The target is a bacterial four-helix bundle protein, or possibly one domain of it. The site is a helical surface where hydrophobic side chains sit beside polar and charged ones, and the binder is a 125-residue nanobody. All the structures and binding outcomes here are computed, and none has been measured.

Target sequence: MTQPSSKYDLEERTAQFGESVIILCRTIKQDSICSPIINQLIRSATSIGANYSEANAASSRKDFSNKIFICKKEAQETRHWLRMLRTALPSLAEPPEPIVSECQELTLIFQKITSSLRQNTGTLKIDKLKI

Starting nanobody: EVQLVESGGGLVQPGGSLRLSCAASGFSVRTSGVAWFRQAPGKEREGVSGINPLIAKTYYADSVKGRFTISSDNAKNTVYLQMNSLRPEDTAVYYCARRRPGYAELLRPSSLDYWGKGTLVTVSS

This is the structural model for those sequences.
């Protein structure tokens, strides 16, 4: 049975992103400045995939939409914590560009999904008024 | 339908160079880790080099540091192993393999879930 590649790709893609953040954070020497930032970064990064997995199990369109919106918020928060981590690291260290770029790509993907869901809701309301 | 196909092996003189290619399908080398292993006759498969692309980290066995370079080309979905200053002890079948989801270490065989069929490298003494 052939499965939709975009759906399964995104579930695995968000999980791999969370794993990569965990692996990255394992390479960072802990101190009193970095530790609280790393705690928040890991929570938000791994929550992206967790909420997307829940969206795939959603019982309604509204529930799905809510979970995707949470995925977007967690991706935006993760970008914030990557910026905080960059500031906290020694002057020659920073989060690798590929993981920062992937975080932005995931953010844009969820923005597109939430925009599509709102447009469909608005279209339904407009269709009712004009029909 | 994950597949990895190695190429670029052959016969080379000591001190020579080869570039191995690992063409991947069914997954992206931009996001998934890939490692090179080698197996000489009568020996166990040993880790050579690996790349974890999202954290921009490369890994090398001590025996190849400074001589081998791992890289990737996302447009071709291919990982390369540039092998310089080759020695007779580098003679082996070289395999590429994909990082198993949930495993962080790349140079342990148990951390990999799909393997290519290998390409033979012979360094004549």
């Amino acid at each position: 049975m052939t499965q939709p590649s975009s759906k399964y790709d995104l579930e695995e893609r968000t999980a791999q992103f969370g794993e990569s953040v965990i692996i990255l954070c394992r390479t960072i020497k802990q101190d009193s400045i970095c530790s609280p930032i790393i705690n928040q970064l890991i929570r938000s990064a791994t929550s992206i995939g967790a909420n997307y997995s829940e969206a795939n199990a959603a019982s309604s369109r509204k529930d799905f939409s809510n979970k995707i919106f949470i995925c977007k918020k967690e991706a935006q928060e993760t970008r914030h914590w990557l910026r905080m981590l960059r500031t906290a690291l020694p002057s020659l260290a920073e989060p690798p560009e590929p993981i920062v770029s992937e975080c932005q790509e995931l953010t844009l993907i969820f923005q597109k999904i939430t925009s599509s869901l709102r447009q469909n809701t608005g279209t339904l309301k407009i269709d009712k008024l004009k029909i | 339908e994950v597949q990895l196909v190695e190429s670029g092996g052959g016969l080379v003189q000591p001190g020579g160079s080869l570039r191995l290619s690992c063409a991947a399908s069914g997954f992206s080398v931009r996001t998934s880790g890939v490692a090179w292993f080698r197996q000489a006759p009568g020996k166990e498969r040993e880790g050579v080099s690996g790349i974890n692309p999202l954290i921009a980290k490369t890994y090398y066995a001590d025996s190849v540091k400074g001589r081998f370079t791992i890289s990737s080309d996302n447009a071709k979905n291919t990982v390369y192993l540039q092998m310089n200053s080759l020695r007779p002890e580098d003679t082996a079948v070289y395999y590429c393999a994909r990082r198993r989801p949930g495993y962080a270490e790349l140079l342990r065989p148990s951390s990999l879930d799909y393997w290519g069929k290998g390409t033979l490298v012979t360094v004549s003494s």

Numbering runs sequentially along each chain, without an antibody scheme. In the starting model, the binder's CDR2 covers the hydrophobic patch around target Ile23, Leu24 and Pro98. CDR1 reaches target Gln16, Glu102 and Glu105, while binder Arg99 in CDR3 forms a salt bridge with target Glu19. Every replacement is in the binder, and each trial is compared with the parent sequence, meaning the best design so far.

Trial 1 combines Leu54→Asn in CDR2 with Gly102→Ser in CDR3. The leucine rests against target Ser20, Pro98 and Glu102 and shares a backbone hydrogen bond with target Ile99, while the glycine's backbone bonds to target Glu19. For this variant, predicted affinity falls sharply. No reliable pose emerges. Asparagine may be too polar for the leucine's place, or serine may crowd the loop, but their effects cannot be separated.

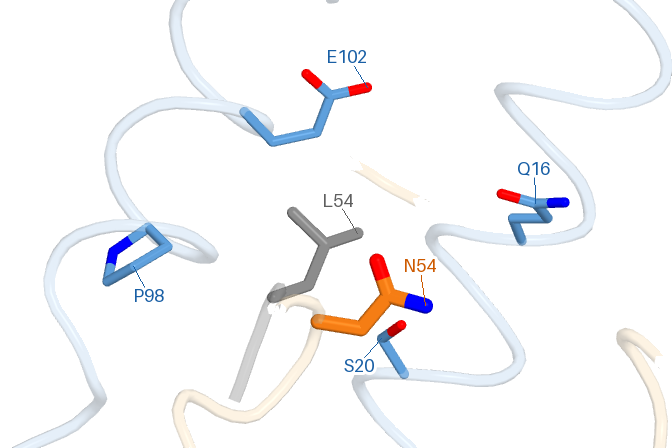
Leu54→Asn laid onto the parent pose, with the old side chain gray, the new one orange, and target Gln16, Ser20, Pro98 and Glu102 blue. Only one of the repeated predictions is pictured each time, with dashes for its possible hydrogen bonds; the text counts only contacts that most of the models share.

Trial 2 pairs Leu54→Tyr with Ile55→Thr in CDR2. Next to the leucine's contact with target Pro98, the isoleucine covers target Ser20, Ile23 and Leu24. Modelled binding drops steeply, and the nanobody cannot be placed with confidence. Extra bulk at one position and extra polarity at the other could each spoil the hydrophobic fit.

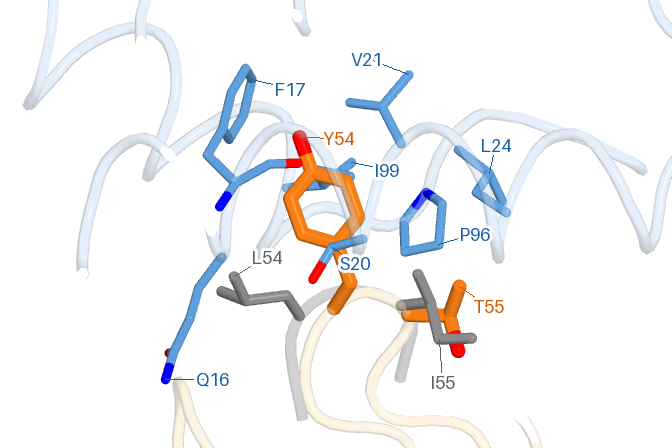
Leu54→Tyr and Ile55→Thr laid onto the parent pose, near target Phe17, Ser20, Leu24 and Ile99.

Trial 3 makes Gly26→Asp in CDR1, where the glycine has no lasting contact with the target. The model suggests that this leaves affinity higher than before, so it joins the parent sequence. The aspartate makes no consistent contact either, and the interface does not explain the gain.

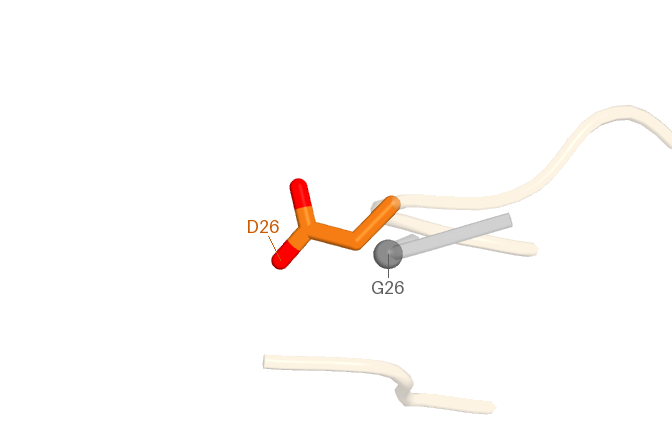
Gly26→Asp, with no target residue close enough to draw.

Trial 4 tries Ser32→Ile in CDR1 with Leu54→Ile. The serine hydrogen-bonds to target Gln16, and the leucine sits among target Ser20, Pro98 and Glu102. The pair is a large loss for predicted binding, with no dependable pose. Isoleucine cannot supply serine's hydroxyl, and it branches closer to the backbone than leucine does, so either replacement could be responsible.

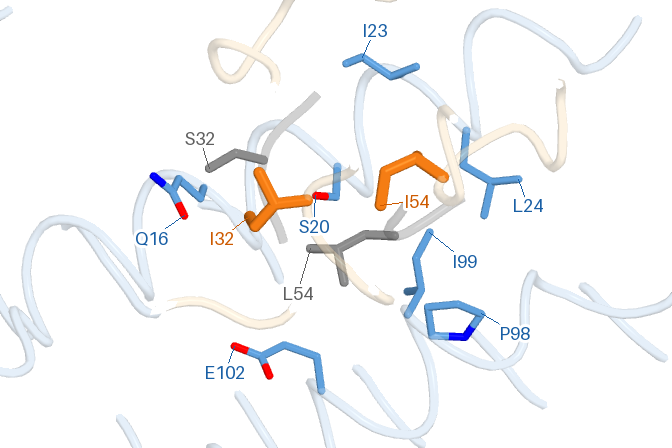
Ser32→Ile and Leu54→Ile with target Gln16, Ser20, Pro98, Ile99 and Glu102.

Trial 5 makes Ile55→Val, shortening the side chain that lies on target Ser20, Ile23 and Leu24. Computed affinity falls far below that of the parent sequence. The pose shifts, and the valine meets target Gln16 instead. With these neighbours in the loop, losing one carbon may be enough to loosen the hold on the hydrophobic patch.

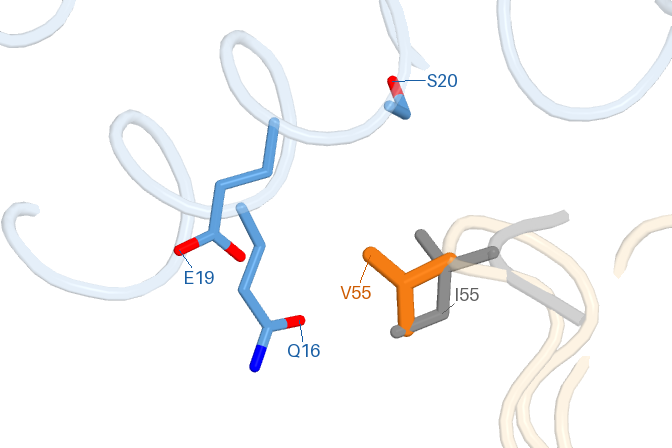
Ile55→Val with the old binder laid onto the new pose, beside target Gln16, Glu19 and Ser20.

Trial 6 makes Arg30→Tyr in CDR1. The arginine forms a salt bridge with target Glu102 but also lies near the positive charge of target Arg13. Predicted binding stays about level, and the parent sequence is kept. The pose is different, with the tyrosine just grazing target Lys112 and Lys130, so the tie does not show that the salt bridge is dispensable in the original arrangement.

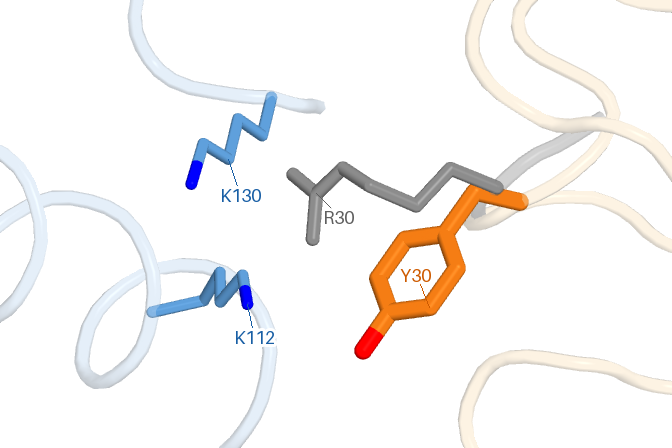
Arg30→Tyr with the old binder laid onto the new pose, beside target Lys112 and Lys130.

Trial 7 makes Thr31→Ser in CDR1, where the threonine brushes target Gln16 and Glu102. The model suggests that affinity ends up lower than before. Serine keeps the hydroxyl and lightly touches target Gln16 and Ser20. Threonine's methyl group might help shape the loop, but such faint contacts offer no clear explanation.

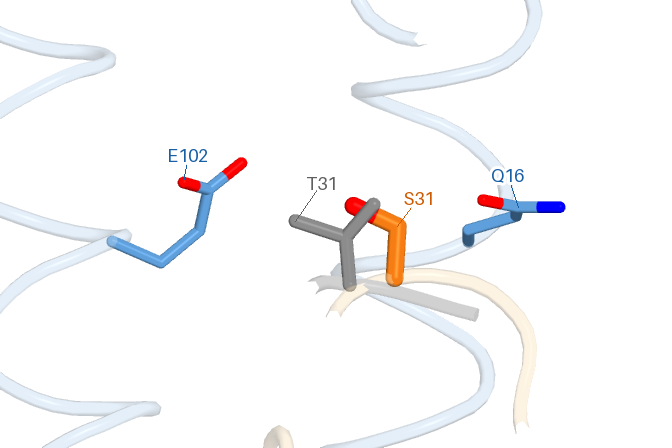
Thr31→Ser with target Gln16 and Glu102.

Trial 8 makes Gly102→Asn, at the CDR3 residue whose backbone bonds to target Glu19. This is a heavy loss for modelled binding, and no convincing pose remains. Asparagine has the same backbone groups, so the likely trouble is a lack of room for a side chain, or a loop conformation that suits glycine best.

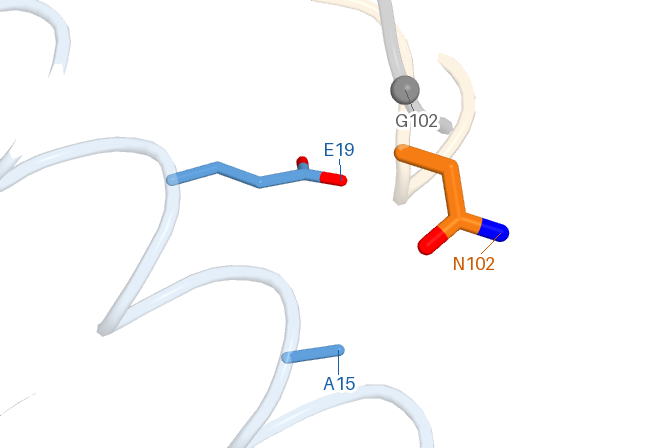
Gly102→Asn with target Ala15 and Glu19.

Trial 9 combines Ile55→Val with Lys57→Ile in CDR2. The old isoleucine contacts target Ser20, Ile23 and Leu24, and the lysine leans on target Thr27. Predicted affinity rises, and both replacements enter the parent sequence. Binder Val55 now sits against target Ser20, Leu24 and Ile99, while binder Ile57 takes over target Ile23. Since the valine alone does badly, Lys57→Ile makes the difference here, plausibly by covering hydrophobic surface that the shorter valine gives up.

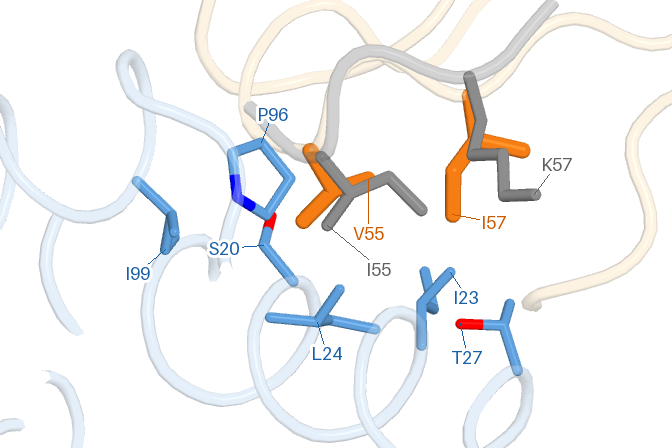
Ile55→Val and Lys57→Ile with target Ser20, Ile23, Leu24, Thr27 and Ile99.

Trial 10 pairs Ile57→Ser with Gly102→Asn, changing residues that contact target Ile23 and Glu19, respectively. Computed binding drops a long way, leaving no trustworthy pose. Serine probably gives up useful packing, but the asparagine is already damaging alone, so this says little about position 57.

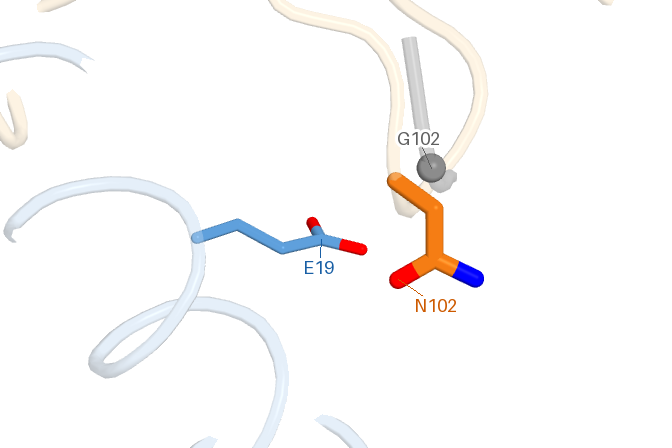
Gly102→Asn laid onto the parent pose, beside target Glu19.

Trial 11 makes Phe27→His and Arg30→Asn in CDR1. The phenylalanine skims target Ser6, and the arginine, near target Arg13, forms salt bridges with target Glu102 and Glu105. The model puts affinity far lower than before and cannot settle on a pose. Losing the salt bridges is one possible cause. Another is loop structure, since an aromatic residue early in CDR1 often supports its fold.

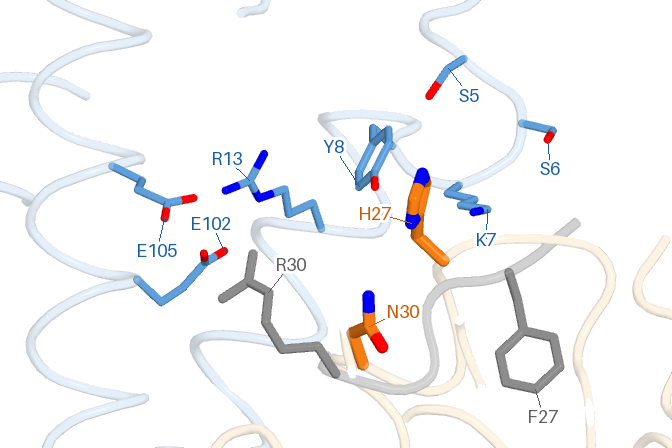
Phe27→His and Arg30→Asn laid onto the parent pose, near target Ser6, Arg13, Glu102 and Glu105.

Trial 12 makes Ile57→Val, trimming the side chain that rests on target Ile23. The replacement is a loss for predicted binding. The valine touches target Ile23 and Thr27, and binder Asn52 gains packing against target Ile23, so the contacts alone do not account for the decline. Isoleucine may simply fill the space better.

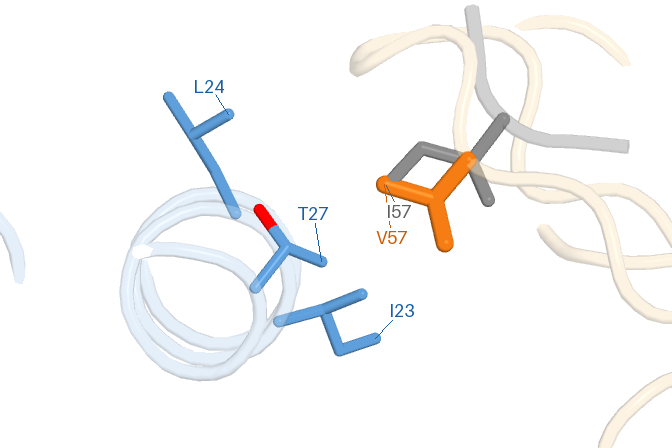
Ile57→Val with target Ile23, Leu24 and Thr27.

Trial 13 combines Gly102→Asp and Ala104→Gly in CDR3. The original glycine bonds to target Glu19, and the alanine lies against target Ile23. Expected affinity falls steeply, and the placement becomes uncertain. Aspartate would put a side chain and a negative charge beside the target glutamate, while the new glycine removes a methyl group and may loosen the loop.

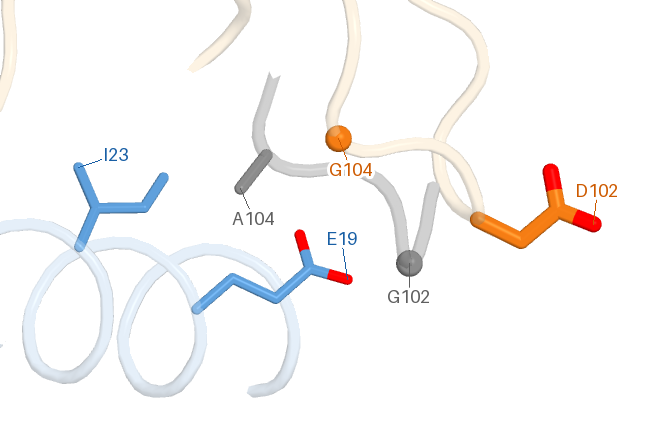
Gly102→Asp and Ala104→Gly with target Glu19 and Ile23.

Trial 14 makes Arg108→Glu, reversing the charge of a CDR3 residue with no persistent target contact. Modelled binding stays roughly level, and the parent sequence stands. The glutamate also stays clear of the target, which probably explains the indifference. A contact between binder Ala56 and target Pro96 disappears at no evident cost.

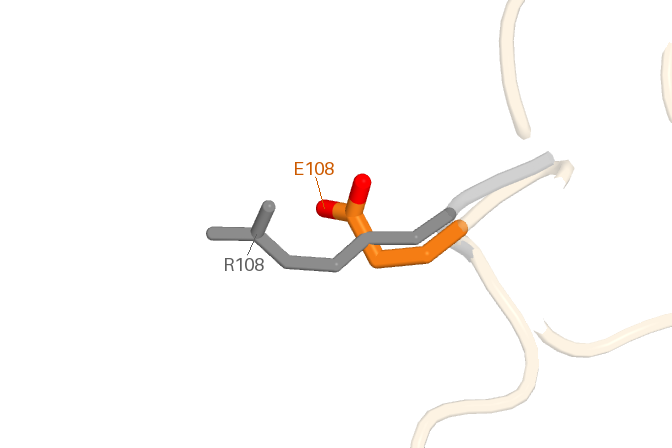
Arg108→Glu, with no target residue near enough to show.

Trial 15 pairs Val34→Met in CDR1 with Asn52→Phe in CDR2. The valine makes no regular target contact, and the asparagine only brushes target Ile23. The model suggests that affinity is higher than before, and both are carried forward. The phenylalanine packs against target Ile23, while the methionine stays out of the interface. A ring extending the hydrophobic contact is the more obvious explanation, but neither replacement is tested alone.

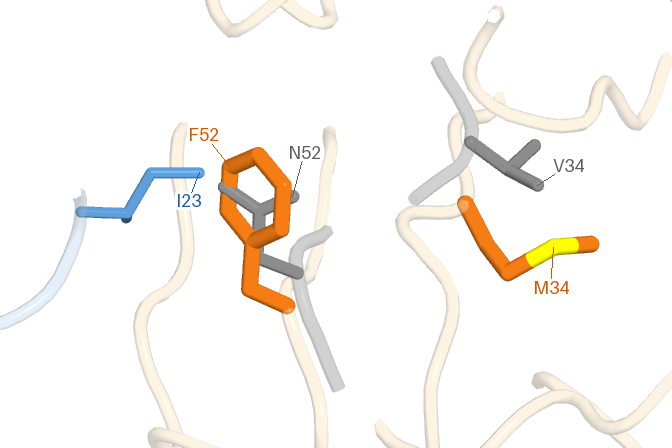
Asn52→Phe and Val34→Met with target Ile23.

Trial 16 makes Thr31→Glu and Ile57→Met. In the current parent sequence, the threonine hydrogen-bonds to target Gln16, and the isoleucine spans target Ile23, Leu24 and Thr27. The combination is a large loss for computed binding. The pose shifts, although methionine keeps the same partners. The glutamate forms a salt bridge with target Arg13 but also approaches target Glu102. That repulsion, the lost hydrogen bond or methionine's flexibility may outweigh the new charge pair.

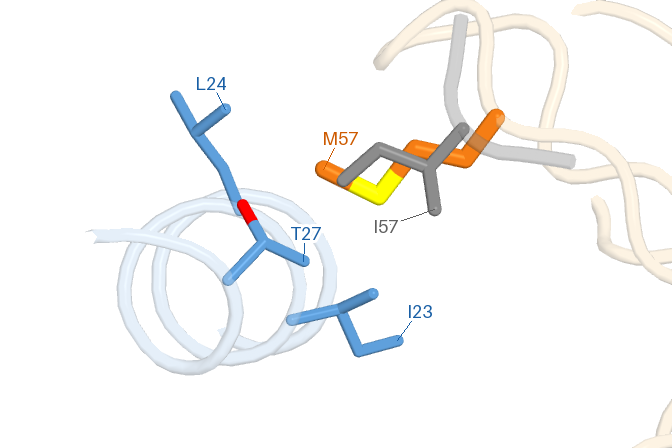
Ile57→Met with target Ile23, Leu24 and Thr27.

Trial 17 combines Thr31→His with Tyr114→Leu in CDR3. The threonine bonds to target Gln16, and the tyrosine has no stable target contact. Predicted affinity stays about level, so neither is kept. The histidine lies against target Arg13 and hydrogen-bonds to target Glu102, while the leucine remains off the interface. One polar contact seems to substitute for another.

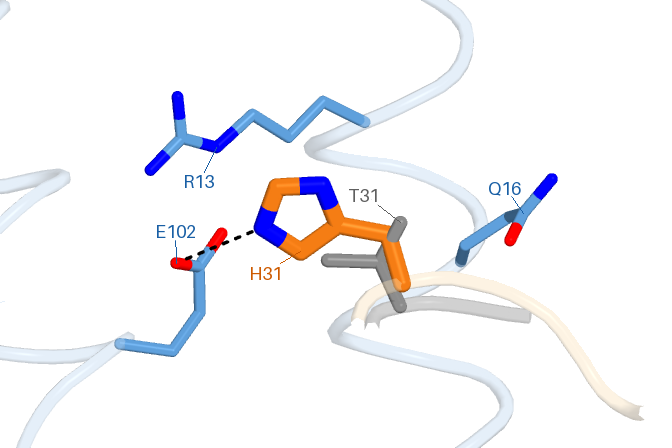
Thr31→His with target Arg13, Gln16 and Glu102.

Trial 18 makes Leu54→Trp and Ala104→Phe. The leucine nestles among target Phe17, Ser20, Pro98, Ile99 and Glu102, and the alanine now only grazes target Ile23. Modelled binding drops sharply, with no credible pose. Both new side chains are much larger, so crowding is likely, though it could arise at either position.

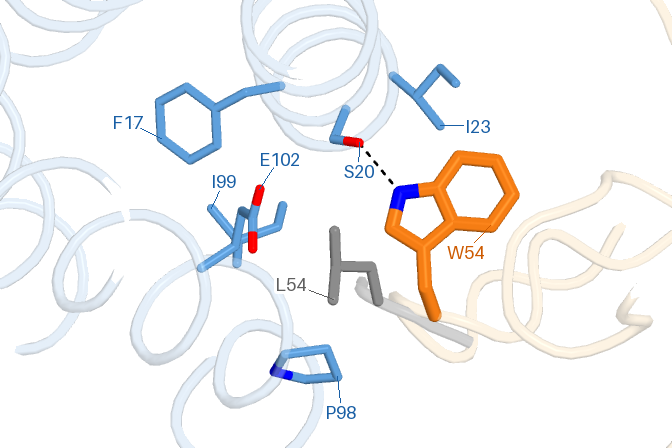
Leu54→Trp with target Phe17, Ser20, Pro98, Ile99 and Glu102.

The best design overall is the one from trial 15, carrying Gly26→Asp, Val34→Met, Asn52→Phe, Ile55→Val and Lys57→Ile. It is predicted to bind far better than the starting nanobody, with moderate confidence in the modelled interface.

Final sequence: EVQLVESGGGLVQPGGSLRLSCAASDFSVRTSGMAWFRQAPGKEREGVSGIFPLVAITYYADSVKGRFTISSDNAKNTVYLQMNSLRPEDTAVYYCARRRPGYAELLRPSSLDYWGKGTLVTVSS

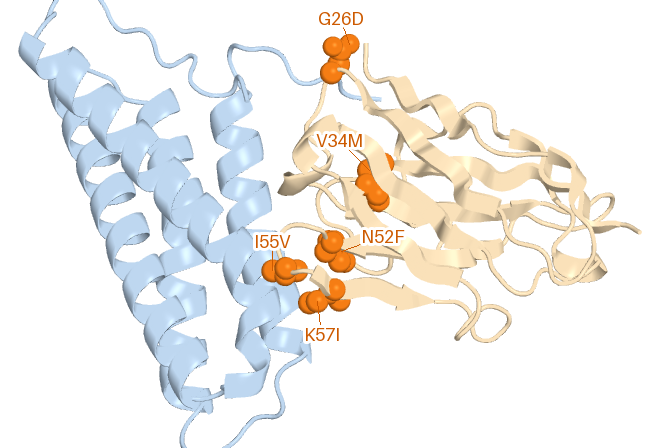
The whole final complex, with the target pale blue, the binder pale orange and the side chains that differ from the start as orange spheres.

For this target, the predictions favor a closely fitted hydrophobic CDR2. Binder Leu54 sits between target Phe17, Ser20 and Pro98, with its backbone bonded to target Ile99. Binder Phe52, Val55 and Ile57 together cover target Ile23, Leu24 and Thr27. Treat positions 55 and 57 as a unit: valine at 55 is favored with isoleucine at 57, and does worse beside lysine or valine.

Around that patch, the models favor polar anchors. Binder Gly102 and Arg99 hold target Glu19, and binder Arg30 pairs with target Glu102. Binder position 31 suits a hydrogen-bonding residue, with threonine preferred to serine and histidine apparently tolerated. Binder Asp26 is also favored, for reasons the contacts do not reveal.

The clearest thing to avoid is a side chain at binder position 102. Be wary too of replacing binder Leu54, making the CDR2 contact residues polar or putting an acid at position 31. Every such variant loses heavily in the predictions, although each carries a second replacement that may share the blame.